# A nanobody against a PAS domain-containing protein

The starting design is a 122-residue nanobody modelled against a PAS domain-containing protein from Fluviispira sanaruensis. Residues are numbered sequentially along each chain, not by an antibody scheme.

Target sequence: MMDIIMILSNINNYFDFKEIHTLCPFGQNDMFSIVNILSEVLFASEGLKNFLGITDEEIIGKSSYDFTLQVENHEISETHGKLITEIGIVTKIKFRLIHKSGELFWVESTAKSFTQKNSEDTMFFCLMKQIHCF

Starting nanobody: QVQLQESGGGLVQAGGSLRLSCAASGRTFSRYGMGWFRQAPGKEREFVAAVFSPLGFSYNADSVKGRFTISRDNAKNTVSLQMNSLKPEDTAVYYCAAATTRRPVRELFDYWGQGTQVTVSS

Here is the predicted structure of the unmutated complex.
Amino acid sequence: MMDIIMILSNINNYFDFKEIHTLCPFGQNDMFSIVNILSEVLFASEGLKNFLGITDEEIIGKSSYDFTLQVENHEISETHGKLITEIGIVTKIKFRLIHKSGELFWVESTAKSFTQKNSEDTMFFCLMKQIHCF
Amino acid sequence: QVQLQESGGGLVQAGGSLRLSCAASGRTFSRYGMGWFRQAPGKEREFVAAVFSPLGFSYNADSVKGRFTISRDNAKNTVSLQMNSLKPEDTAVYYCAAATTRRPVRELFDYWGQGTQVTVSS
Repeated sequence: MMDIIMILSNINNYFDFKEIHTLCPFGQNDMFSIVNILSEVLFASEGLKNFLGITDEEIIGKSSYDFTLQVENHEISETHGKLITEIGIVTKIKFRLIHKSGELFWVESTAKSFTQKNSEDTMFFCLMKQIHCF
Repeated sequence: QVQLQESGGGLVQAGGSLRLSCAASGRTFSRYGMGWFRQAPGKEREFVAAVFSPLGFSYNADSVKGRFTISRDNAKNTVSLQMNSLKPEDTAVYYCAAATTRRPVRELFDYWGQGTQVTVSS
């Protein structure tokens, strides 16, 4: 099972997110994103973009809430709040992502806040896997 | 580069309500996460509520969930805390705070108001 804490210790060494996939033991299908505290997307993995049928131009700089089902956004925002107010925790939450076609997919997101070493910016790392909620 | 001024504190009976307001001066208010903290005498400052999303989604501490509501008005550069069903243990100095994306997580809230006293009598 992936250890998000171990992954983040490696990510802090990068100035440029384009190199994240070379450091982390992620496959081409692994789905993750990095967002700032305002939920603006700073990075989206190839796996996530393929899963949603989108490009960097369509997701980078956008609100992450553009890609989640609105009814669940309150719960998502609460987990982001906990990541800032309860320093050091890892959160897990289930919600639906919206594909470019409009189709909905359940995911489980595991997230942690981190401070990027060189910029000092606080960000959220969000690792997602598709699930089937019945 | 943001200055924060709280208002609306005072004395209120248990079960009553107060609305705190925080006026922010400065440009780019929408680029800040906004929050309320409180500190009772002899205790450490504690988190009360925050709103980070420009869409107004919020997070409340468990101790105030269901009783307090944080809201922000980006056009007026204000953040408010509606406090209902107040209890004596809510007595504290309440501080408005602002967070930027440019800070380490342990120092995320780096702009603070002067505080406003809330006293809840039994």

The nanobody's CDR2 loop and nearby framework lie along a helical face of the target, with binder Phe57 against target Tyr65, Asn73 and Ser77, and binder Tyr59 against target Glu78, Gly81, Lys82 and Thr85. CDR3 forms backbone hydrogen bonds with the target strand at Thr122, while its Val105 and Leu108 cover a hydrophobic patch made of target Ile37, Ile84 and Ile87. Binder Arg31 and Lys65 form salt bridges with target Glu40 and Glu78, respectively.

Nothing here is measured: the structures are predictions, and each outcome comes from comparing computed interfaces. Every mutant is made from, and judged against, the best design so far, called the current lead.

## CDR2 and the helical face

Phe57Arg makes predicted binding much weaker. The binder's phenyl ring rests on target Tyr65, Asn73 and Ser77, whereas the arginine mutant cannot be placed on the target with confidence. A long, flexible cation may be a poor substitute for a compact ring here, though no reliable contacts are available to confirm that.

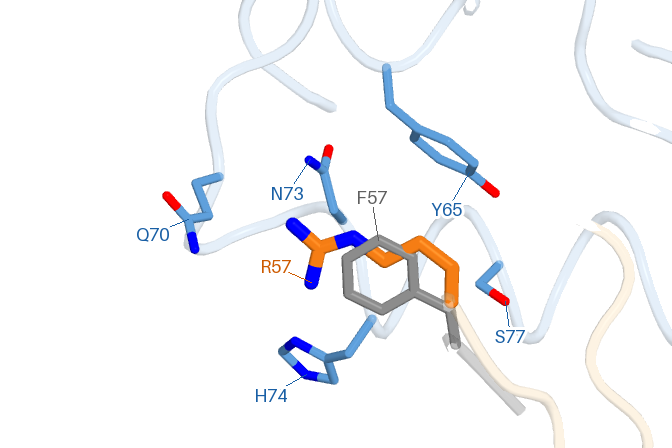
Phe57Arg near target Tyr65, Asn73, His74 and Ser77, with the old side chain in gray, the new one in orange and target residues in blue. The close-ups each come from a single predicted structure, whose polar contacts are dashed; some don't hold up in repeat predictions, and the text doesn't count them.

With Pro54Met/Phe109Met, the modelled interface deteriorates. Binder Pro54 only grazes target Leu38, and binder Phe109 only grazes target Ile84, yet the mutant's position becomes uncertain. Both replacements exchange a ring for a flexible chain, which could loosen the loops, but their effects cannot be separated.

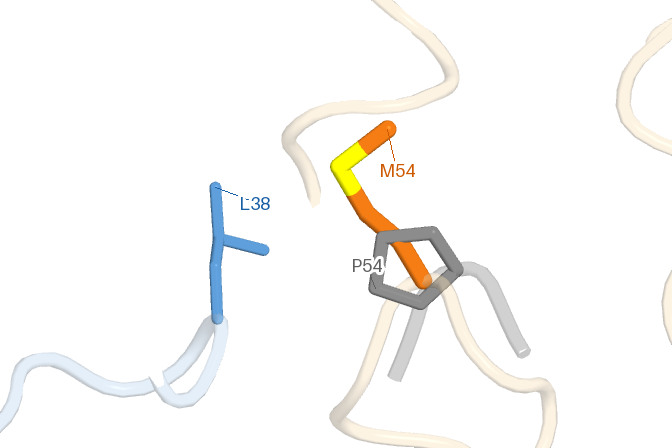
Pro54Met beside target Leu38.

Phe57Asp is computed to be unfavorable, and the current lead remains the starting design. Aspartate is too short and polar to reproduce the ring's packing on target Tyr65, Asn73 and Ser77, and no dependable pose emerges. In this background, the carboxylate apparently fails to make up for that loss.

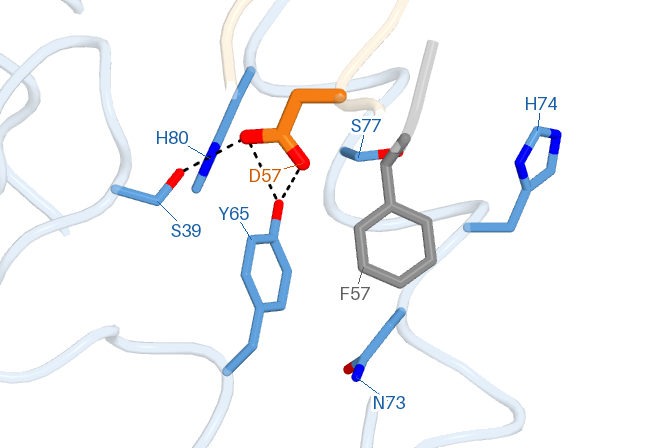
Phe57Asp among target Tyr65, Asn73, His74, Ser77 and His80.

Predicted affinity is lower for Leu55Tyr/Pro104Asn. In the current lead, binder Leu55 leans on target Tyr65, and binder Pro104 lies against target Thr115 and Glu120. The mutant's binding mode is unresolved, so the cause could be the bulkier side chain in CDR2, the loss of proline's rigidity in CDR3, or both.

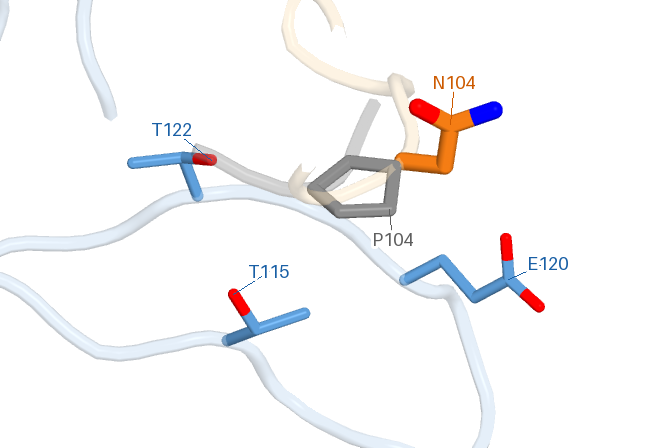
Pro104Asn near target Thr115, Glu120 and Thr122.

Leu55Lys/Phe57Asp gives stronger predicted binding and becomes the current lead. Where leucine packed on target Tyr65, Lys55 reaches target Ser63 and forms a salt bridge with target Asp66. Asp57 trades the ring's packing for hydrogen bonds with target His74 and, through a backbone contact, Ser77. Nearby, binder Ser53 gains packing on target Leu38 and a hydrogen bond to its backbone, while binder Phe52 exchanges target Ile37 for Gly81.

The same aspartate is unfavorable alone, so the lysine is what turns the result around, perhaps by anchoring the loop where Asp57 can find partners. Lys55 is not tested with Phe57, which leaves open whether the aspartate adds anything.

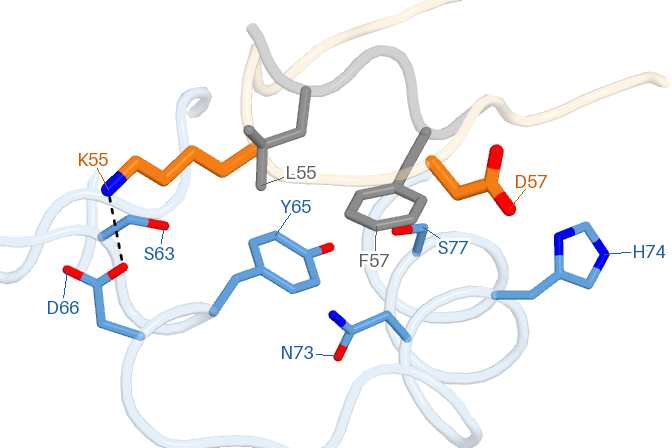
Leu55Lys/Phe57Asp with target Ser63, Tyr65, Asp66, His74 and Ser77.

## CDR1 and CDR3 beside the strands

The modelled interface deteriorates sharply with Tyr32Lys. Binder Tyr32 makes only glancing contact with target Leu38, and the lysine finds no consistent partner. The contacts do not explain so large an effect, although the aromatic ring may help support the binder's own loops.

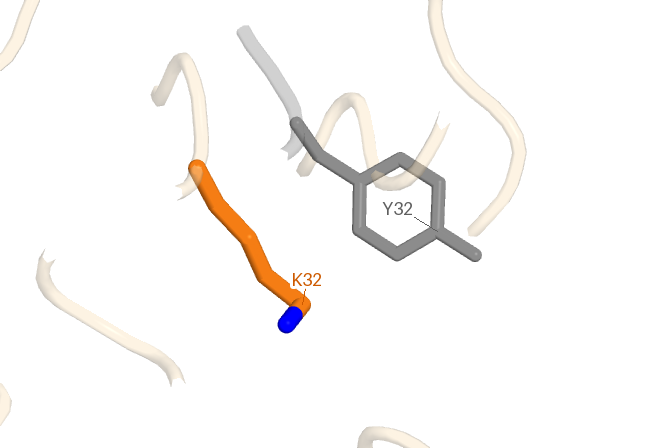
Tyr32Lys, with no target residue close enough to be drawn.

Thr101Leu lowers predicted affinity. Binder Thr101 packs on target Asn36, and the larger leucine extends that contact to target Ile37 and Leu38. However, binder Arg103 loses its backbone-to-backbone hydrogen bond with target Thr122, and binder Phe52 shifts from target Gly81 back to Ile37. The extra bulk seems to buy local packing at the cost of CDR3's alignment with the strand.

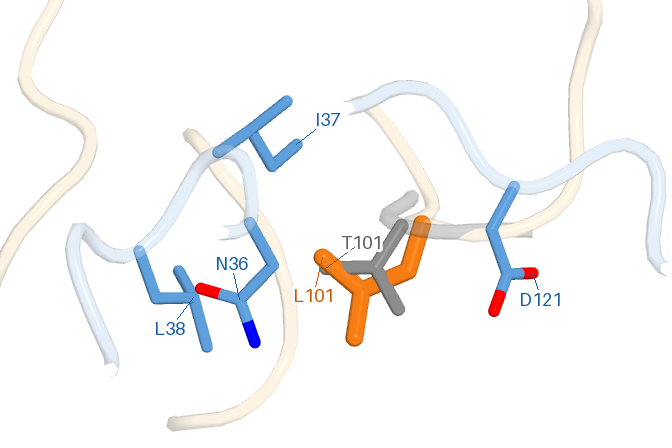
Thr101Leu against target Asn36, Ile37 and Leu38.

For Gly33Tyr/Ser58Asp, predicted binding is far weaker, and the mutant has no trustworthy placement. Binder Gly33 just brushes target Leu38, while binder Ser58 sits at the edge of target His74, Ser77 and Glu78. A tyrosine may not fit where there was no side chain, and an aspartate could be repelled by Glu78. Either might account for the result.

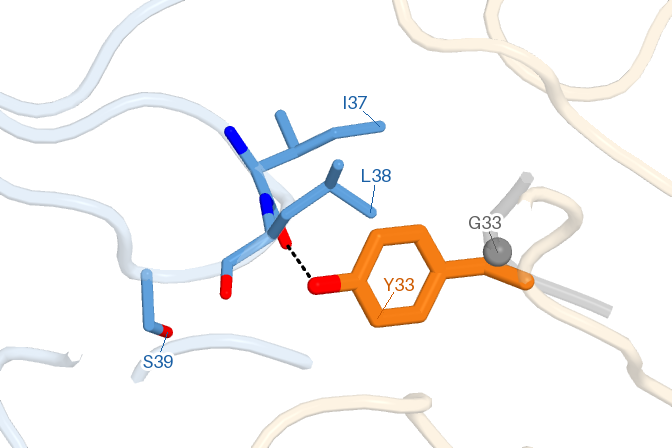
Gly33Tyr near target Ile37, Leu38 and Ser39.

Arg102Leu is computed to be strongly unfavorable. Binder Arg102 forms a salt bridge with target Asp121, which the shorter, uncharged leucine hardly reaches. CDR2 also shifts: binder Phe52 loses target Gly81, and binder Asp57 now hydrogen-bonds to the backbone of target His74 instead. The lost charge pair is the likeliest explanation, since a hydrocarbon offers little to a carboxylate.

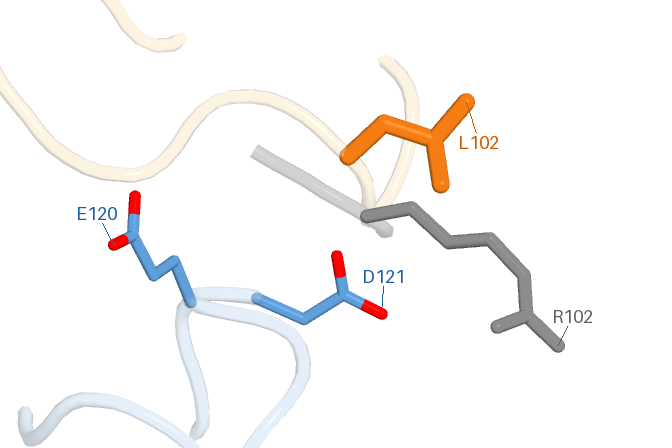
Arg102Leu beside target Glu120 and Asp121.

## Around the hydrophobic patch

Predicted affinity is higher with Phe52Leu, which is carried forward as the current lead. The binder's phenylalanine packs on target Gly81 and Ile84; leucine keeps Ile84 and meets His80 in place of Gly81. The position stays hydrophobic, and the smaller, branched side chain may simply fit the helix surface better.

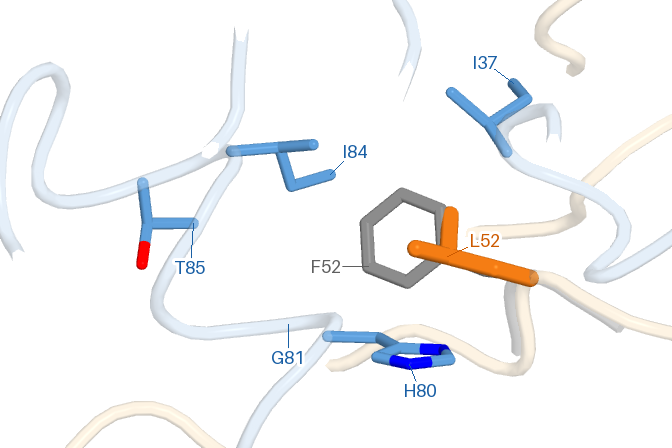
Phe52Leu among target Ile37, His80, Gly81 and Ile84.

Gly33Asn/Pro104Leu makes the modelled interface much poorer. Binder Gly33 lies at the fringe of target Leu38 and binder Pro104 packs on target Thr115 and Glu120, but the mutant yields no credible pose to compare. Both positions have now changed in other unfavorable pairs, which suggests that their special backbone properties matter without isolating either.

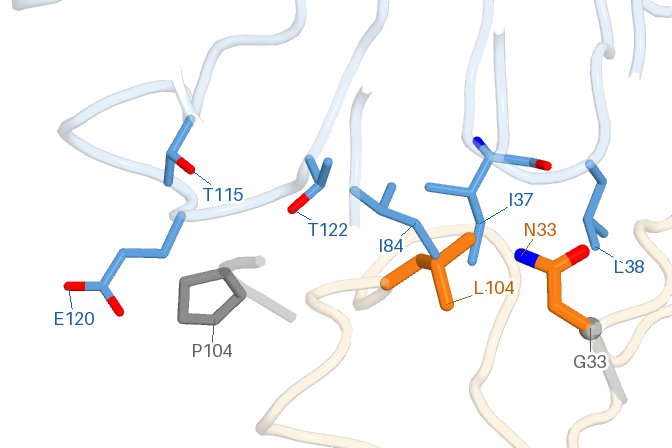
Gly33Asn/Pro104Leu laid onto the earlier design's pose, with target Ile37, Leu38, Thr115, Glu120 and Thr122.

Tyr59Phe/Val105Ala greatly weakens predicted binding. Without its hydroxyl, binder residue 59 loses a hydrogen bond to target Thr85, along with packing on Lys82 and Thr85, and keeps only Glu78 and Gly81. Binder Val105 packs on target Ile84, Ile87 and Thr122 and has a backbone hydrogen bond to Thr122, whereas alanine holds no steady contact.

The rest of CDR3 slips too. The backbone pairing with target Thr122 passes from binder Arg103 to Thr101, binder Pro104 leaves target Glu120, and binder Leu108 leaves target Ile37. Both replacements remove interactions, so neither can take all the blame.

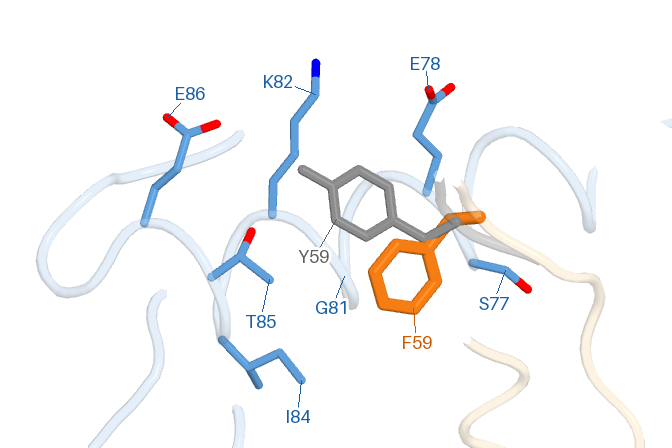
Tyr59Phe along target Glu78, Gly81, Lys82 and Thr85.

Pro104Ser brings a large drop in predicted affinity. The binder's proline packs on target Thr115 and Glu120. Serine replaces this with a backbone-to-backbone hydrogen bond to Glu120, and binder Arg102 gains a backbone hydrogen bond to target Asp121, yet these do not compensate. This single replacement suggests that proline's packing or its restraint on the loop matters, consistent with the pairs containing asparagine or leucine here.

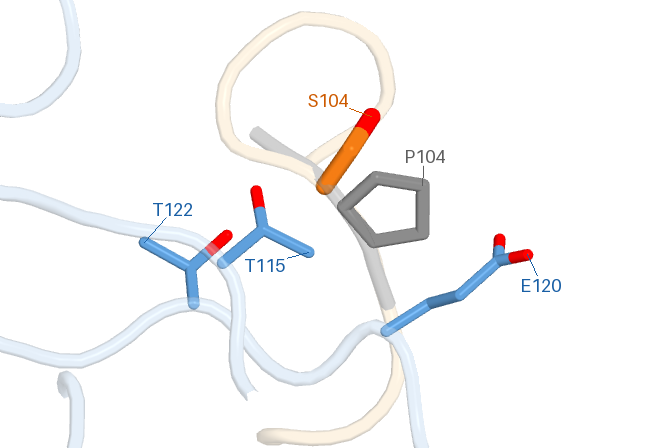
Pro104Ser near target Thr115, Glu120 and Thr122.

Predicted binding is also much weaker with Leu108Met. Binder Leu108 spans target Ile37, Ile84 and Thr122, while methionine retains the isoleucines but loses Thr122. That is a modest change in contacts for so large an effect. Leucine's branched shape may fill this junction better than a flexible, unbranched chain.

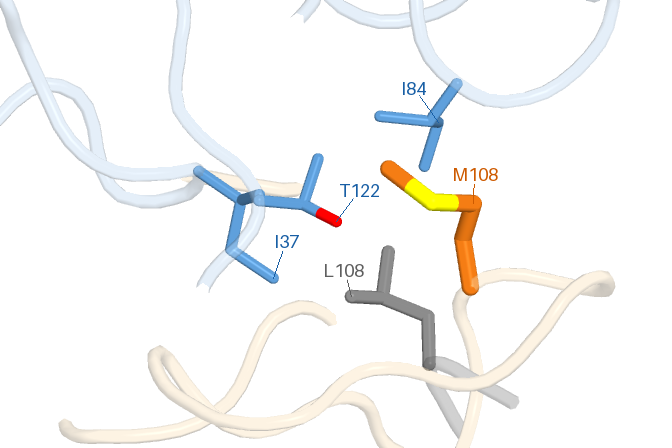
Leu108Met against target Ile37, Ile84 and Thr122.

## The CDR2 turn and the CDR3 tip

Lys55Pro is computed to be highly unfavorable. In the current lead, binder Lys55 lies along target Ser63 and Tyr65 and pairs with Asp66; with proline, the complex is no longer confidently predicted. Proline cannot form that salt bridge and may distort the turn, especially directly after binder Pro54. The result fits the idea that Asp57 relies on the lysine's support.

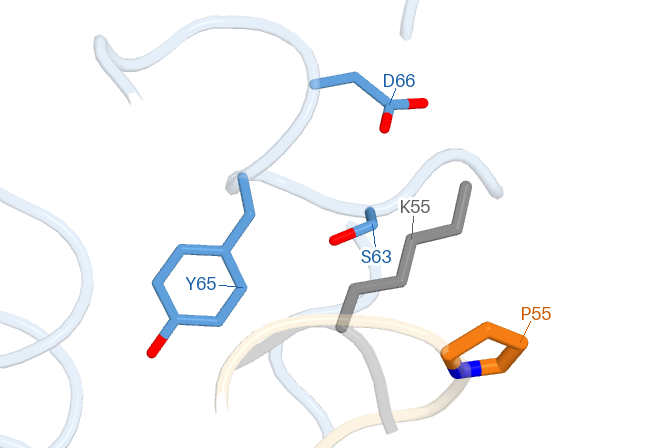
Lys55Pro near target Ser63, Tyr65 and Asp66.

The modelled interface improves with Val105Ile, and this mutant becomes the current lead. Isoleucine keeps the valine's packing on target Ile84, Ile87 and Thr122 and the backbone hydrogen bond to Thr122, while binder Pro104 loses contact with target Glu120. No new partner explains the gain. The extra carbon probably fills the same hydrophobic space more completely, which agrees with alanine's loss of contact there.

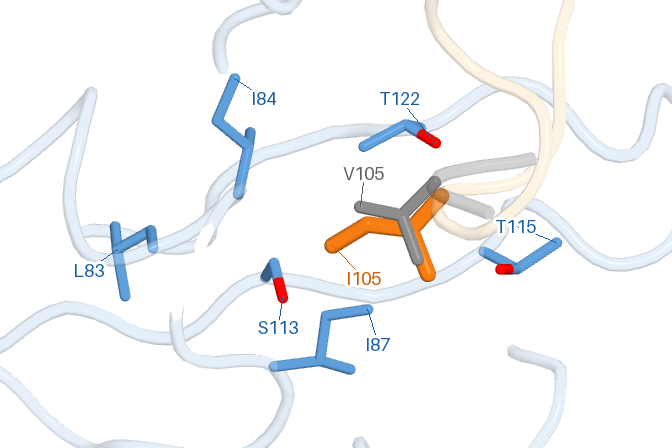
Val105Ile among target Ile84, Ile87, Thr115 and Thr122.

With Ser53Trp, predicted affinity falls steeply. Binder Ser53 tucks against target Leu38 and Tyr65 and hydrogen-bonds to the Leu38 backbone, while the tryptophan mutant has no well-defined pose. The large indole lacks serine's hydroxyl and probably cannot fit the same narrow space.

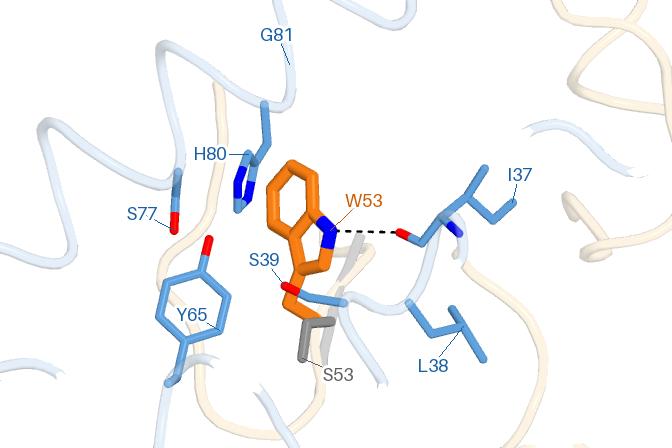
Ser53Trp among target Ile37, Leu38, Ser39, Tyr65 and His80.

## The whole interface

The best design overall carries Phe52Leu/Leu55Lys/Phe57Asp/Val105Ile. Its interface is confidently modelled, and its predicted binding is far stronger than that of the starting design.

Final nanobody: QVQLQESGGGLVQAGGSLRLSCAASGRTFSRYGMGWFRQAPGKEREFVAAVLSPKGDSYNADSVKGRFTISRDNAKNTVSLQMNSLKPEDTAVYYCAAATTRRPIRELFDYWGQGTQVTVSS

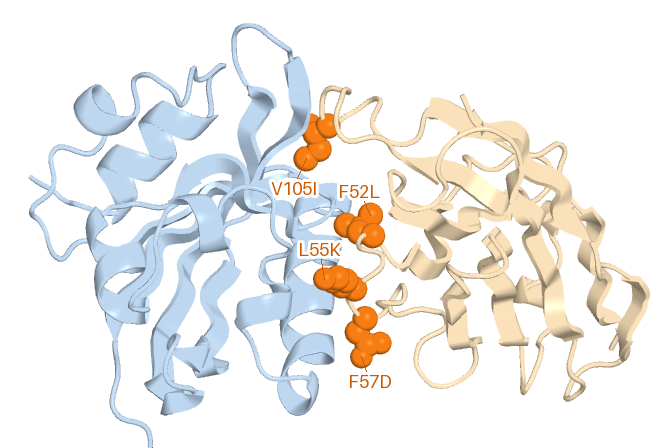
The final complex, with the target in pale blue, the binder in pale orange and the side chains that differ from the start as orange spheres.

The predictions favor branched aliphatic side chains around target Ile84: binder Leu52 toward His80, Ile105 toward Ile87, and Leu108 between Ile37 and Thr122. Shape appears to matter as much as hydrophobicity, since phenylalanine at 52, valine at 105 and methionine at 108 all fare less well.

Around that core, they favor positive charges facing the target's aspartates, with binder Lys55 at Asp66 and Arg102 at Asp121. Binder Asp57 suits the region near target His74 and Ser77, but is favored only in company with Lys55. Small polar side chains suit binder positions 53 and 101, near target Leu38, and CDR3 does best with Pro104 retained and the backbone of Arg103 paired with target Thr122.

The predictions argue against adding bulk at binder positions 53 and 101, removing the charges at 55 and 102, or replacing Tyr32 with lysine despite its slight contact. Binder Gly33, Pro54, Ser58, Tyr59 and Phe109 are changed only in unfavorable pairs, so keeping them is a more tentative preference. The salt bridges from binder Arg31 and Lys65 and the packing of binder Phe47 and Arg106 persist in the final model, but their importance is untested.